Minibinder design against a DUF2017 domain-containing protein

The target is a DUF2017 domain-containing protein.

Target sequence: MAKAFKFGIKGITGYLEPAERELLRSLFDDVVSMLEPEERTNQDPLAALVGLDSAAREPSDRALRRLLPNVSKNDDAASLEFRRYTERSLRESKIGALKAASLGLDKDELVLTPADARHWSMALNDVRLVLAERLDIRDDEDAGHVHLMQDWSQAEDVESYLALVYNFTTWLQESLVQAMLQSLETRR

Starting binder sequence: MSEANRKALEYIKDNIDELERYLRRRNGLDGGLLRYILEEMEIAEEEDDEEEFEEAFDIFQSLIF

Predicted complex (target, then binder):
């Protein structure tokens, strides 16, 4: 039985059973694959000549657009004061966090340093962004419908299964963020 | 506290309701988490503790981006 993340004497701790670890490892690996650019494996010389770089092209996958939001549009000008990264650096940071979190899945019990906790928060967030796009979550009504799905037994189709995974990862991420905030409060 | 961090804090305070709606639309997270993070950033700013401010701000950015 999985246990939510919590802050205590050992720091930030959690517990995942083997099936849950395998599920998360698969999800983290899938998101890494989405984030890795195709130009790493194949670069078209003609595209390079005309000034088109695969890394400069906006992602065509809707899930990838959630993972790498384009913050240079009109609304983004209002948010520039707190943005601390480029698209390339954000992509690299997300890949690094996903891989770091995946390494922690070799054990049932999780004991997270502050850096581990940040990696896990980013990794869970990215998994949930991909799931939210596949579940077509657009507003509070859609999110409310997905959160009502809590029965793992006899998930009848892919969408019901995805909703249960989304709710599970939501539960993990919310508990983790609360534990991280409690850790900050204790240290001041 | 750096000018960039003070500007970021003021922006978040002025726009917290919109940011909460954005977080809910983006991935369905409880917007109340942003208010807890904002509280930690405000305390860190009042205490002139830039390291603690940036830790809280990193959590904020992990949820928004």

All structures and binding effects here are computed rather than measured, and they may be mistaken.

The first trial makes the binder swaps N27S and S62T. According to the structural model, they increase binding. In helix 1, S27 gives up the asparagine's contacts with target N125 and L129 but keeps the backbone hydrogen bonds to target R128 and Y166. In helix 3, T62 retains the hydrogen bond to target S121 and now also packs against it, plausibly helped by the added methyl group. Neither swap can be credited separately, and both enter the working design.

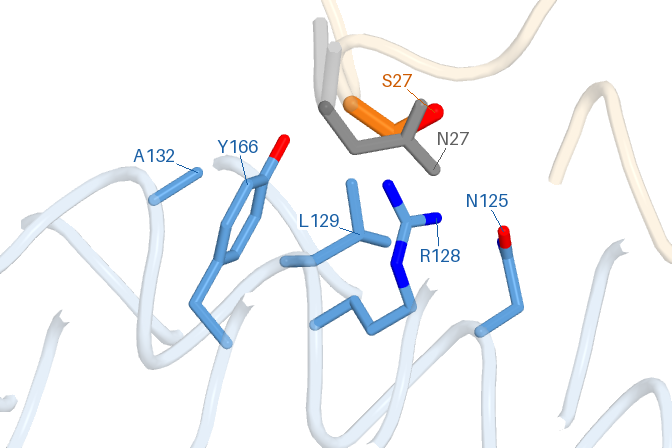
Binder swap N27S near target N125, R128, L129 and Y166, with the old side chain in gray, the new one in orange and target residues in blue. In every panel, a dashed line is a polar contact in that particular model; a bond that most other predictions lack is treated as absent in the text.

The next trial is L19I, in binder helix 1. In terms of predicted binding, it improves on the working design. Neither side chain touches the target consistently, so direct contacts do not explain the gain. The effect may be indirect, since binder E40 and I59 gain packing on target L181 and V177, respectively, although other contacts are lost. L19I is kept.

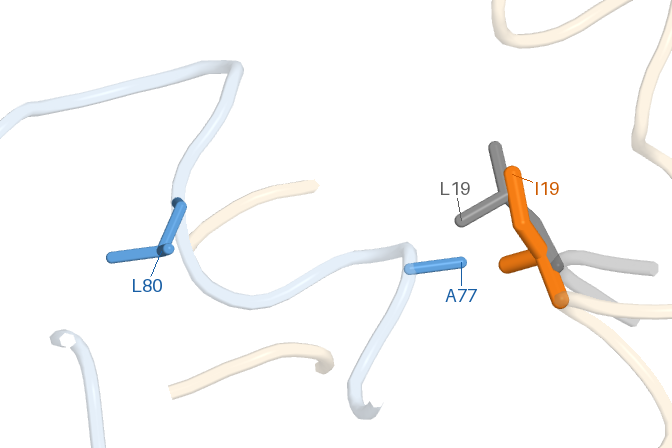
Binder swap L19I, shown with target A77 and L80.

G28V, in the loop after binder helix 1, is tried with Y36R in helix 2. Benchmarked against the working design, this variant ranks lower for predicted binding. V28 takes over the backbone hydrogen bonds to target R128 and Y166 from binder S27, suggesting that the loop rearranges to fit a side chain. R36 stays on target L181 and replaces a hydrogen bond to target E185 with a salt bridge. Either swap could be responsible, and neither is kept.

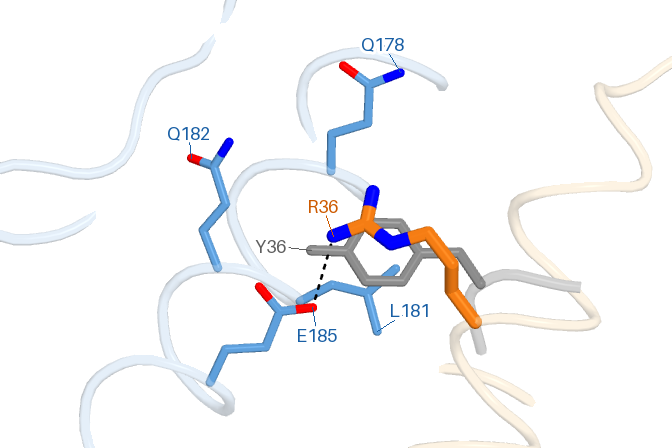
Binder swap Y36R beside target L181 and E185.

S27I and I59Y are tried together. According to the structural model, they greatly decrease binding, and the binder adopts a different pose. I27 packs on target N125 and L129 but loses the backbone hydrogen bond to target Y166. Binder I59, in helix 3, sits against hydrophobic target residues V177, M180 and L181, whereas the tyrosine lies by target S121 and M122. Either larger side chain could be a poor fit, and the pair is dropped.

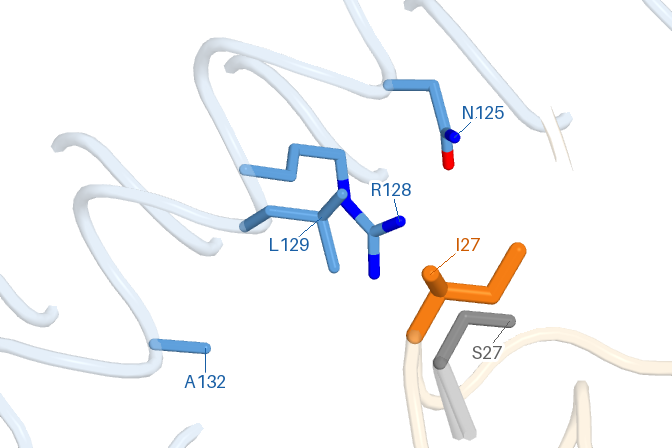
Binder swap S27I among target N125, R128, L129 and A132.

A8M, in binder helix 1, is paired with T62L. In terms of predicted binding, this is a large step backward. M8 reaches target F82, but binder Y11 loses its hold on that ring. L62 packs on target R118 and M122 and, having no hydroxyl, loses the hydrogen bond to target S121. The backbone bond to target N125 goes too. Position 62 may need a small polar residue, though A8M could share the blame. Both are discarded.

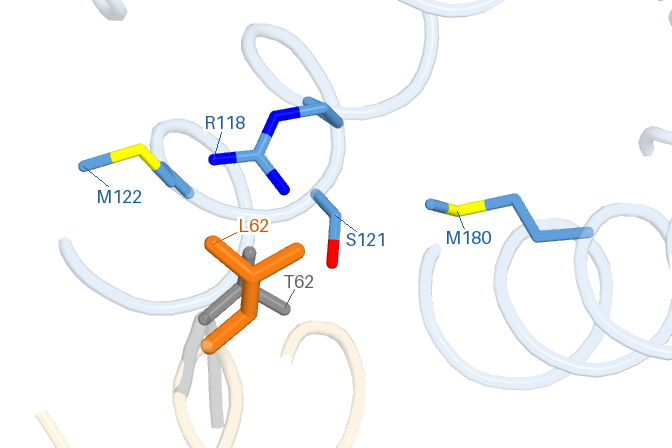
Binder swap T62L near target R118, S121 and M122.

The next trial combines E52L in helix 3 with F65Y at the binder's C-terminus. Benchmarked against the working design, the variant ranks higher for predicted binding. Where the glutamate only grazes the target, L52 packs on target L184 and R188, a setting that suits leucine because arginine also has a nonpolar stem. Y65 keeps the phenylalanine's contacts with target Y85, L90 and K94 and adds target V71. The added packing may explain the gain, and both swaps are carried forward.

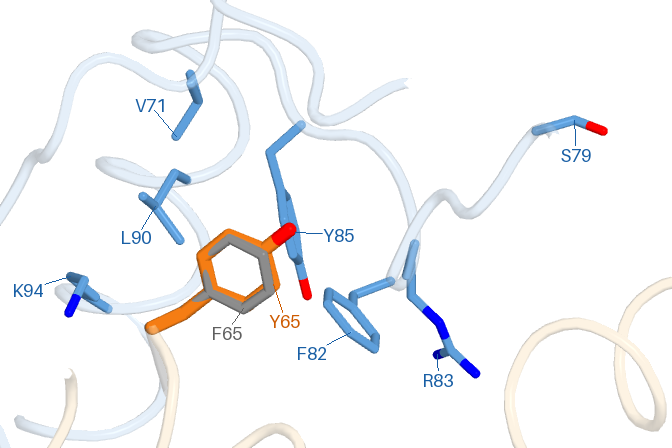
Binder swap F65Y among target V71, Y85, L90 and K94.

Y22W enlarges an aromatic residue in binder helix 1. According to the structural model, it leaves binding essentially unaffected. The tyrosine only brushes target P69, and the tryptophan finds no lasting contact, so the larger ring appears to have little to work with. The working design keeps Y22.

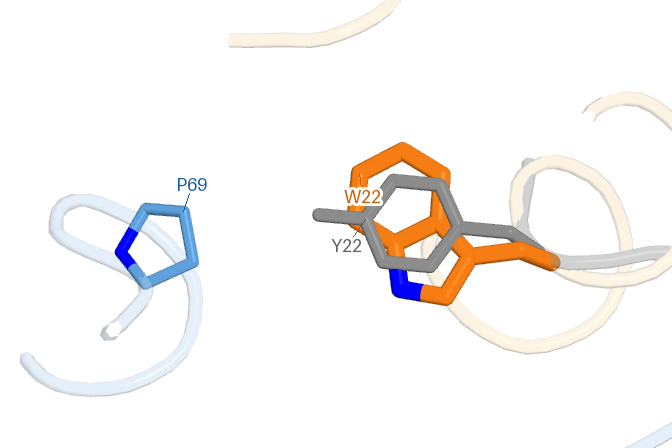
Binder swap Y22W, shown with target P69.

Y36E is tried with the reversion Y65F. In terms of predicted binding, the pair is neither a clear gain nor a clear loss. E36 loses the tyrosine's contacts with target E185 and hardly reaches target L181. F65 trades target V71 and Y85 for R83, while holding on to target L90 and the backbone hydrogen bond to K94. The contacts of binder Y36 thus seem dispensable here. Neither swap is adopted.

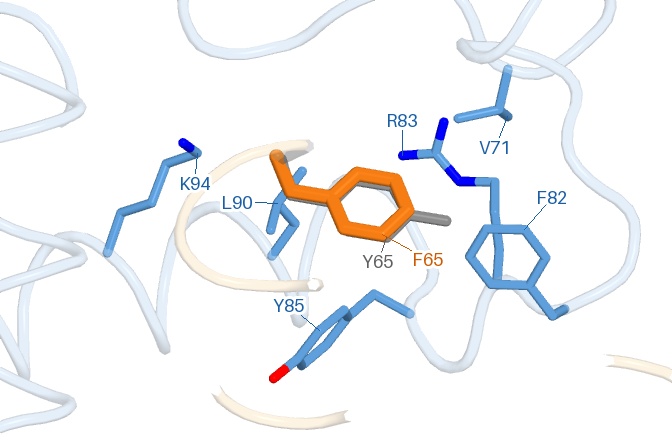
Binder swap Y65F with target V71, R83, Y85, L90 and K94.

R25K, in binder helix 1, comes with L52Q. Benchmarked against the working design, the variant ranks about equally for predicted binding. K25 loses the arginine's packing on target R138, and neighboring binder R24 loses its salt bridge to target D140. Q52 packs on target L184 and R188 as leucine does, so that site apparently accepts an uncharged polar side chain too. The working design is unchanged.

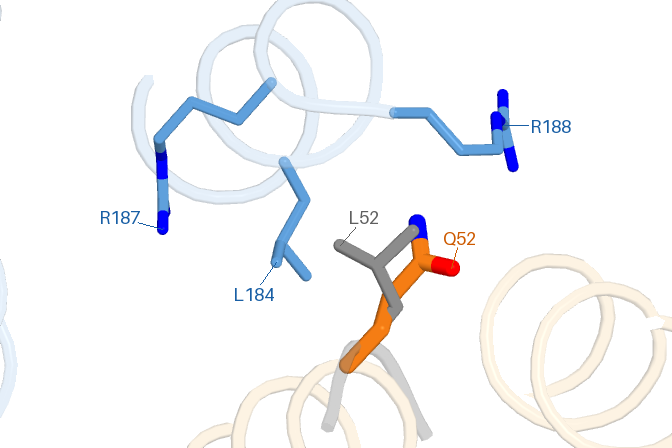
Binder swap L52Q beside target L184, R187 and R188.

E55T and F57M both alter binder helix 3. According to the structural model, they make little difference to binding. T55 cannot form the glutamate's salt bridge with target R187 but still packs on target L184. M57 rests against target F82, as the phenylalanine does. Preserved packing may be enough at both positions. The swaps are not kept.

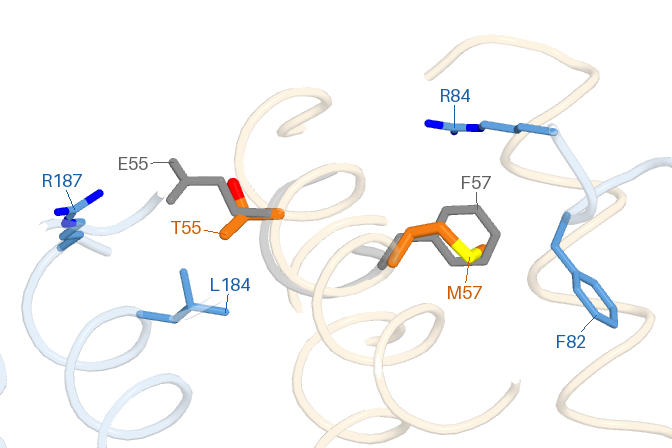
Binder swaps E55T and F57M with target F82, R84, L184 and R187.

E55I and D58A remove neighboring acidic side chains from binder helix 3. In terms of predicted binding, this is a major step backward, with a different pose. I55 packs on target M180 and L184 without the salt bridge to R187. A58 loses the aspartate's salt bridge to target R83 and its packing on target R118. Since the E55T variant tolerates losing the R187 bridge, suspicion falls on D58A, though isoleucine or the combined loss of charge could be responsible. Both are dropped.

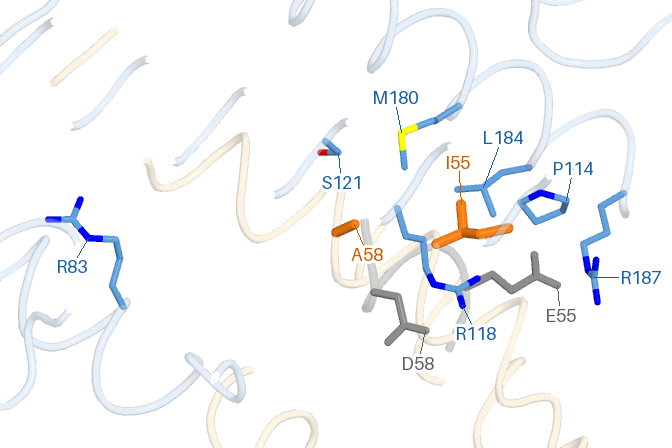
Binder swaps E55I and D58A near target R83, R118, M180, L184 and R187.

I12V, in binder helix 1, is paired with E40W in helix 2. Benchmarked against the working design, the variant ranks about the same for predicted binding. V12 picks up contact with target F82. W40 spreads across target L181, L184, E185 and R188, removing a like-charge approach to E185 but also the salt bridge to R188. These effects may cancel, and neither swap is taken up.

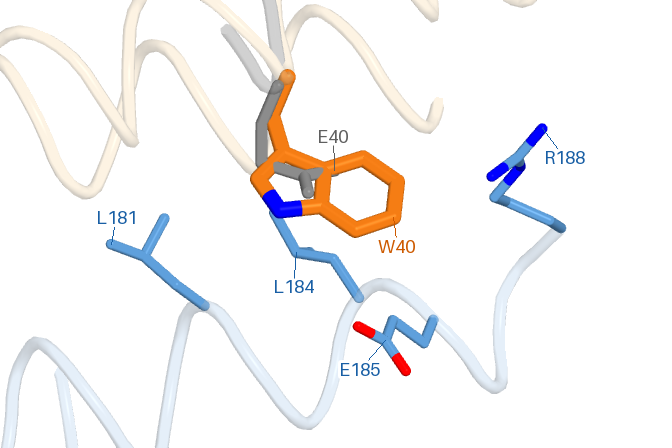
Binder swap W40 in place of E40, among target L181, L184, E185 and R188.

I59Y is now tried alone. According to the structural model, it sharply decreases binding and shifts the pose. Isoleucine packs on target M180, L181 and L184, while tyrosine instead lies against target R118 and M122 and hydrogen-bonds to S121 and the M122 backbone. Binder I37 also loses its packing on target L181. The long, polar-tipped ring probably cannot fit the hydrophobic patch, which could also account for the earlier result with S27I. I59 stays.

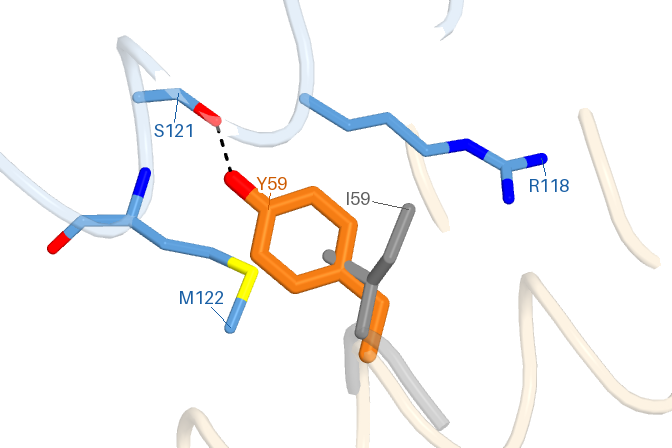
Binder swap I59Y with target R118, S121 and M122, the old binder laid onto the new pose.

E55A is combined with Q61Y, also in binder helix 3. In terms of predicted binding, the pair is a step backward. A55 keeps contact with target L184 but loses the salt bridge to R187. Y61 gives up the glutamine's hydrogen bond to target R83 and packs on target Y85, which binder Y65 no longer touches. As with D58A, a lost link to target R83 accompanies the decline, although that cause is not isolated. Neither swap is kept.

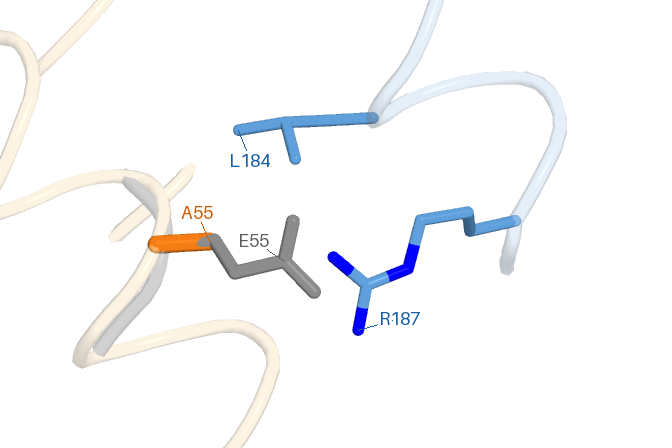
Binder swap E55A beside target L184 and R187.

E47D shortens an acidic side chain in binder helix 2. Benchmarked against the working design, the variant ranks roughly equally for predicted binding. The glutamate only just reaches target R188 and the aspartate has no consistent contact, so there seems to be little to lose. The working design retains E47.

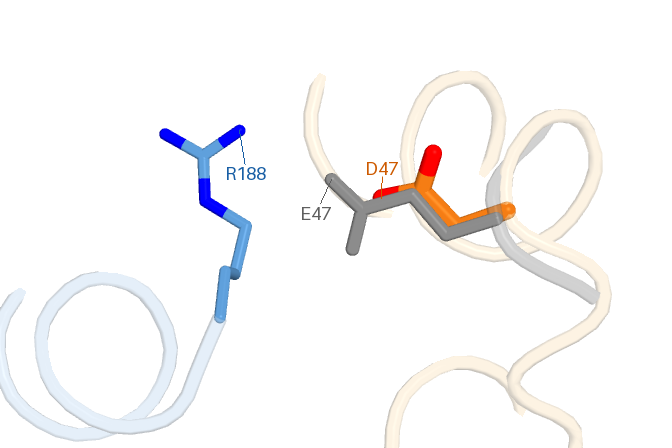
Binder swap E47D, shown with target R188.

R24N removes a positive charge from binder helix 1. According to the structural model, binding is largely unaffected. Arginine forms a salt bridge with target D140, while asparagine hydrogen-bonds to both the side chain and the backbone of that residue and still packs against it. Neutral hydrogen bonds can apparently stand in for the charge pair. R24 remains.

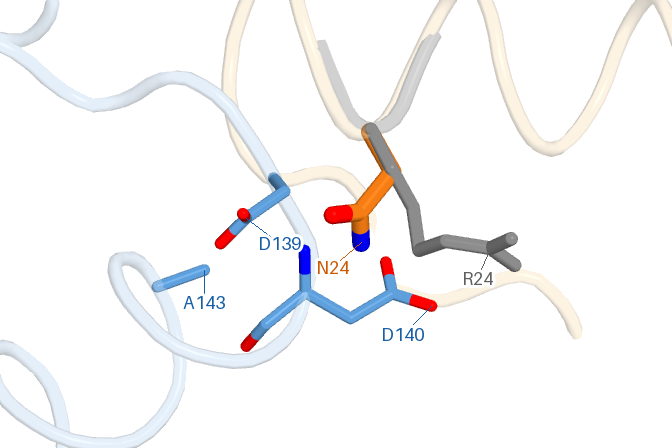
Binder swap R24N near target D139, D140 and A143.

I12F and L52I are tried together. In terms of predicted binding, they are neither a real gain nor a real loss. Binder position 12 has no lasting target contact with either side chain. I52 stays on target L184 and exchanges target R188 for R187. Leucine, glutamine and isoleucine all reach L184, which may matter more than the exact side chain. The working design stays as it is.

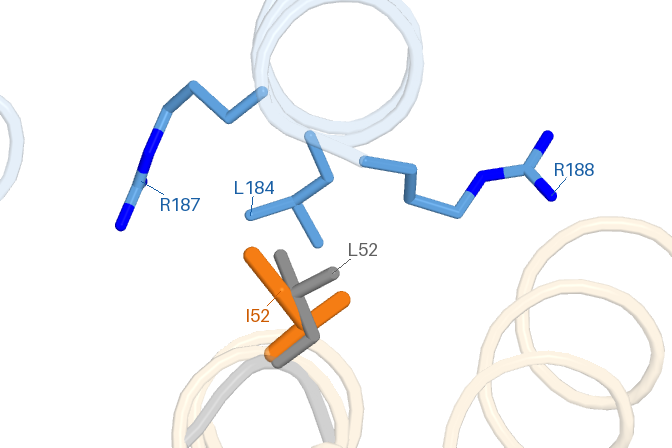
Binder swap L52I beside target L184, R187 and R188.

Y65F is tried on its own. Benchmarked against the working design, the variant ranks about equally for predicted binding. F65 loses target V71 but keeps the packing on target Y85 and L90 and the backbone hydrogen bond to K94. The hydroxyl therefore seems to add little, which points to E52L as the likelier source of their earlier joint gain. Y65 is retained.

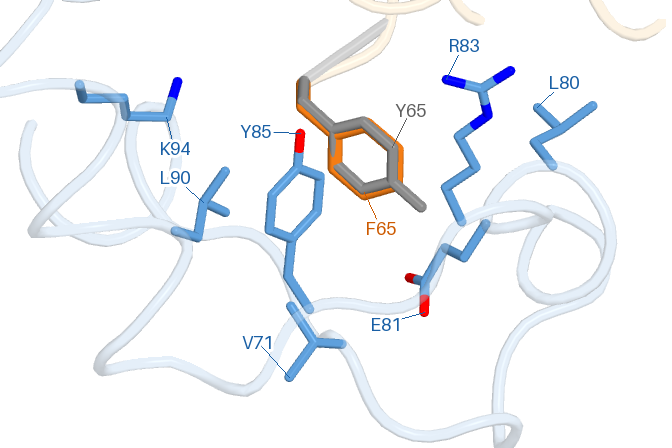
Binder swap Y65F with target V71, Y85, L90 and K94.

The best design overall carries L19I, N27S, E52L, S62T and F65Y. It is predicted to bind far better than the starting binder, and its interface is modelled with confidence.

Final binder sequence: MSEANRKALEYIKDNIDEIERYLRRRSGLDGGLLRYILEEMEIAEEEDDEELFEEAFDIFQTLIY

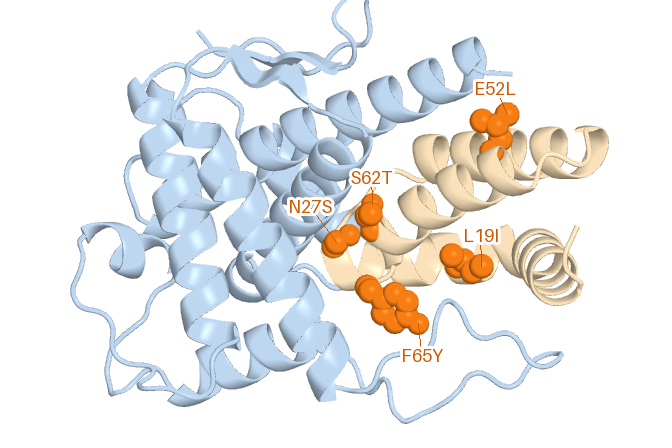
The final complex, with the target in pale blue, the binder in pale orange and side chains that differ from the start as orange spheres.

Against this target, the predictions favor a binder that covers the hydrophobic helix face formed by target V177, M180, L181 and L184. Binder L33, I37, L52 and I59 supply that packing, with a compact aliphatic residue favored at 59 and an uncharged one that reaches target L184 at 52. They also favor a small hydroxyl-bearing residue at binder 62 to meet target S121, and serine and glycine at binder 27 and 28, where the backbone bonds to target R128 and Y166. Binder D58 and Q61 appear worth keeping as polar partners for target R83. Either phenylalanine or tyrosine serves at binder 65, against target Y85 and L90, and isoleucine is favored over leucine at binder 19 despite making no steady target contact.

The clearest swap to avoid, by these predictions, is tyrosine at binder 59. Bulkier residues at binder 27, 28 or 62 and removal of the contacts with target R83 are also suspect, though that evidence comes from paired swaps. Binder positions 12, 22, 24 and 47 tolerate the alternatives tried, with no predicted gain.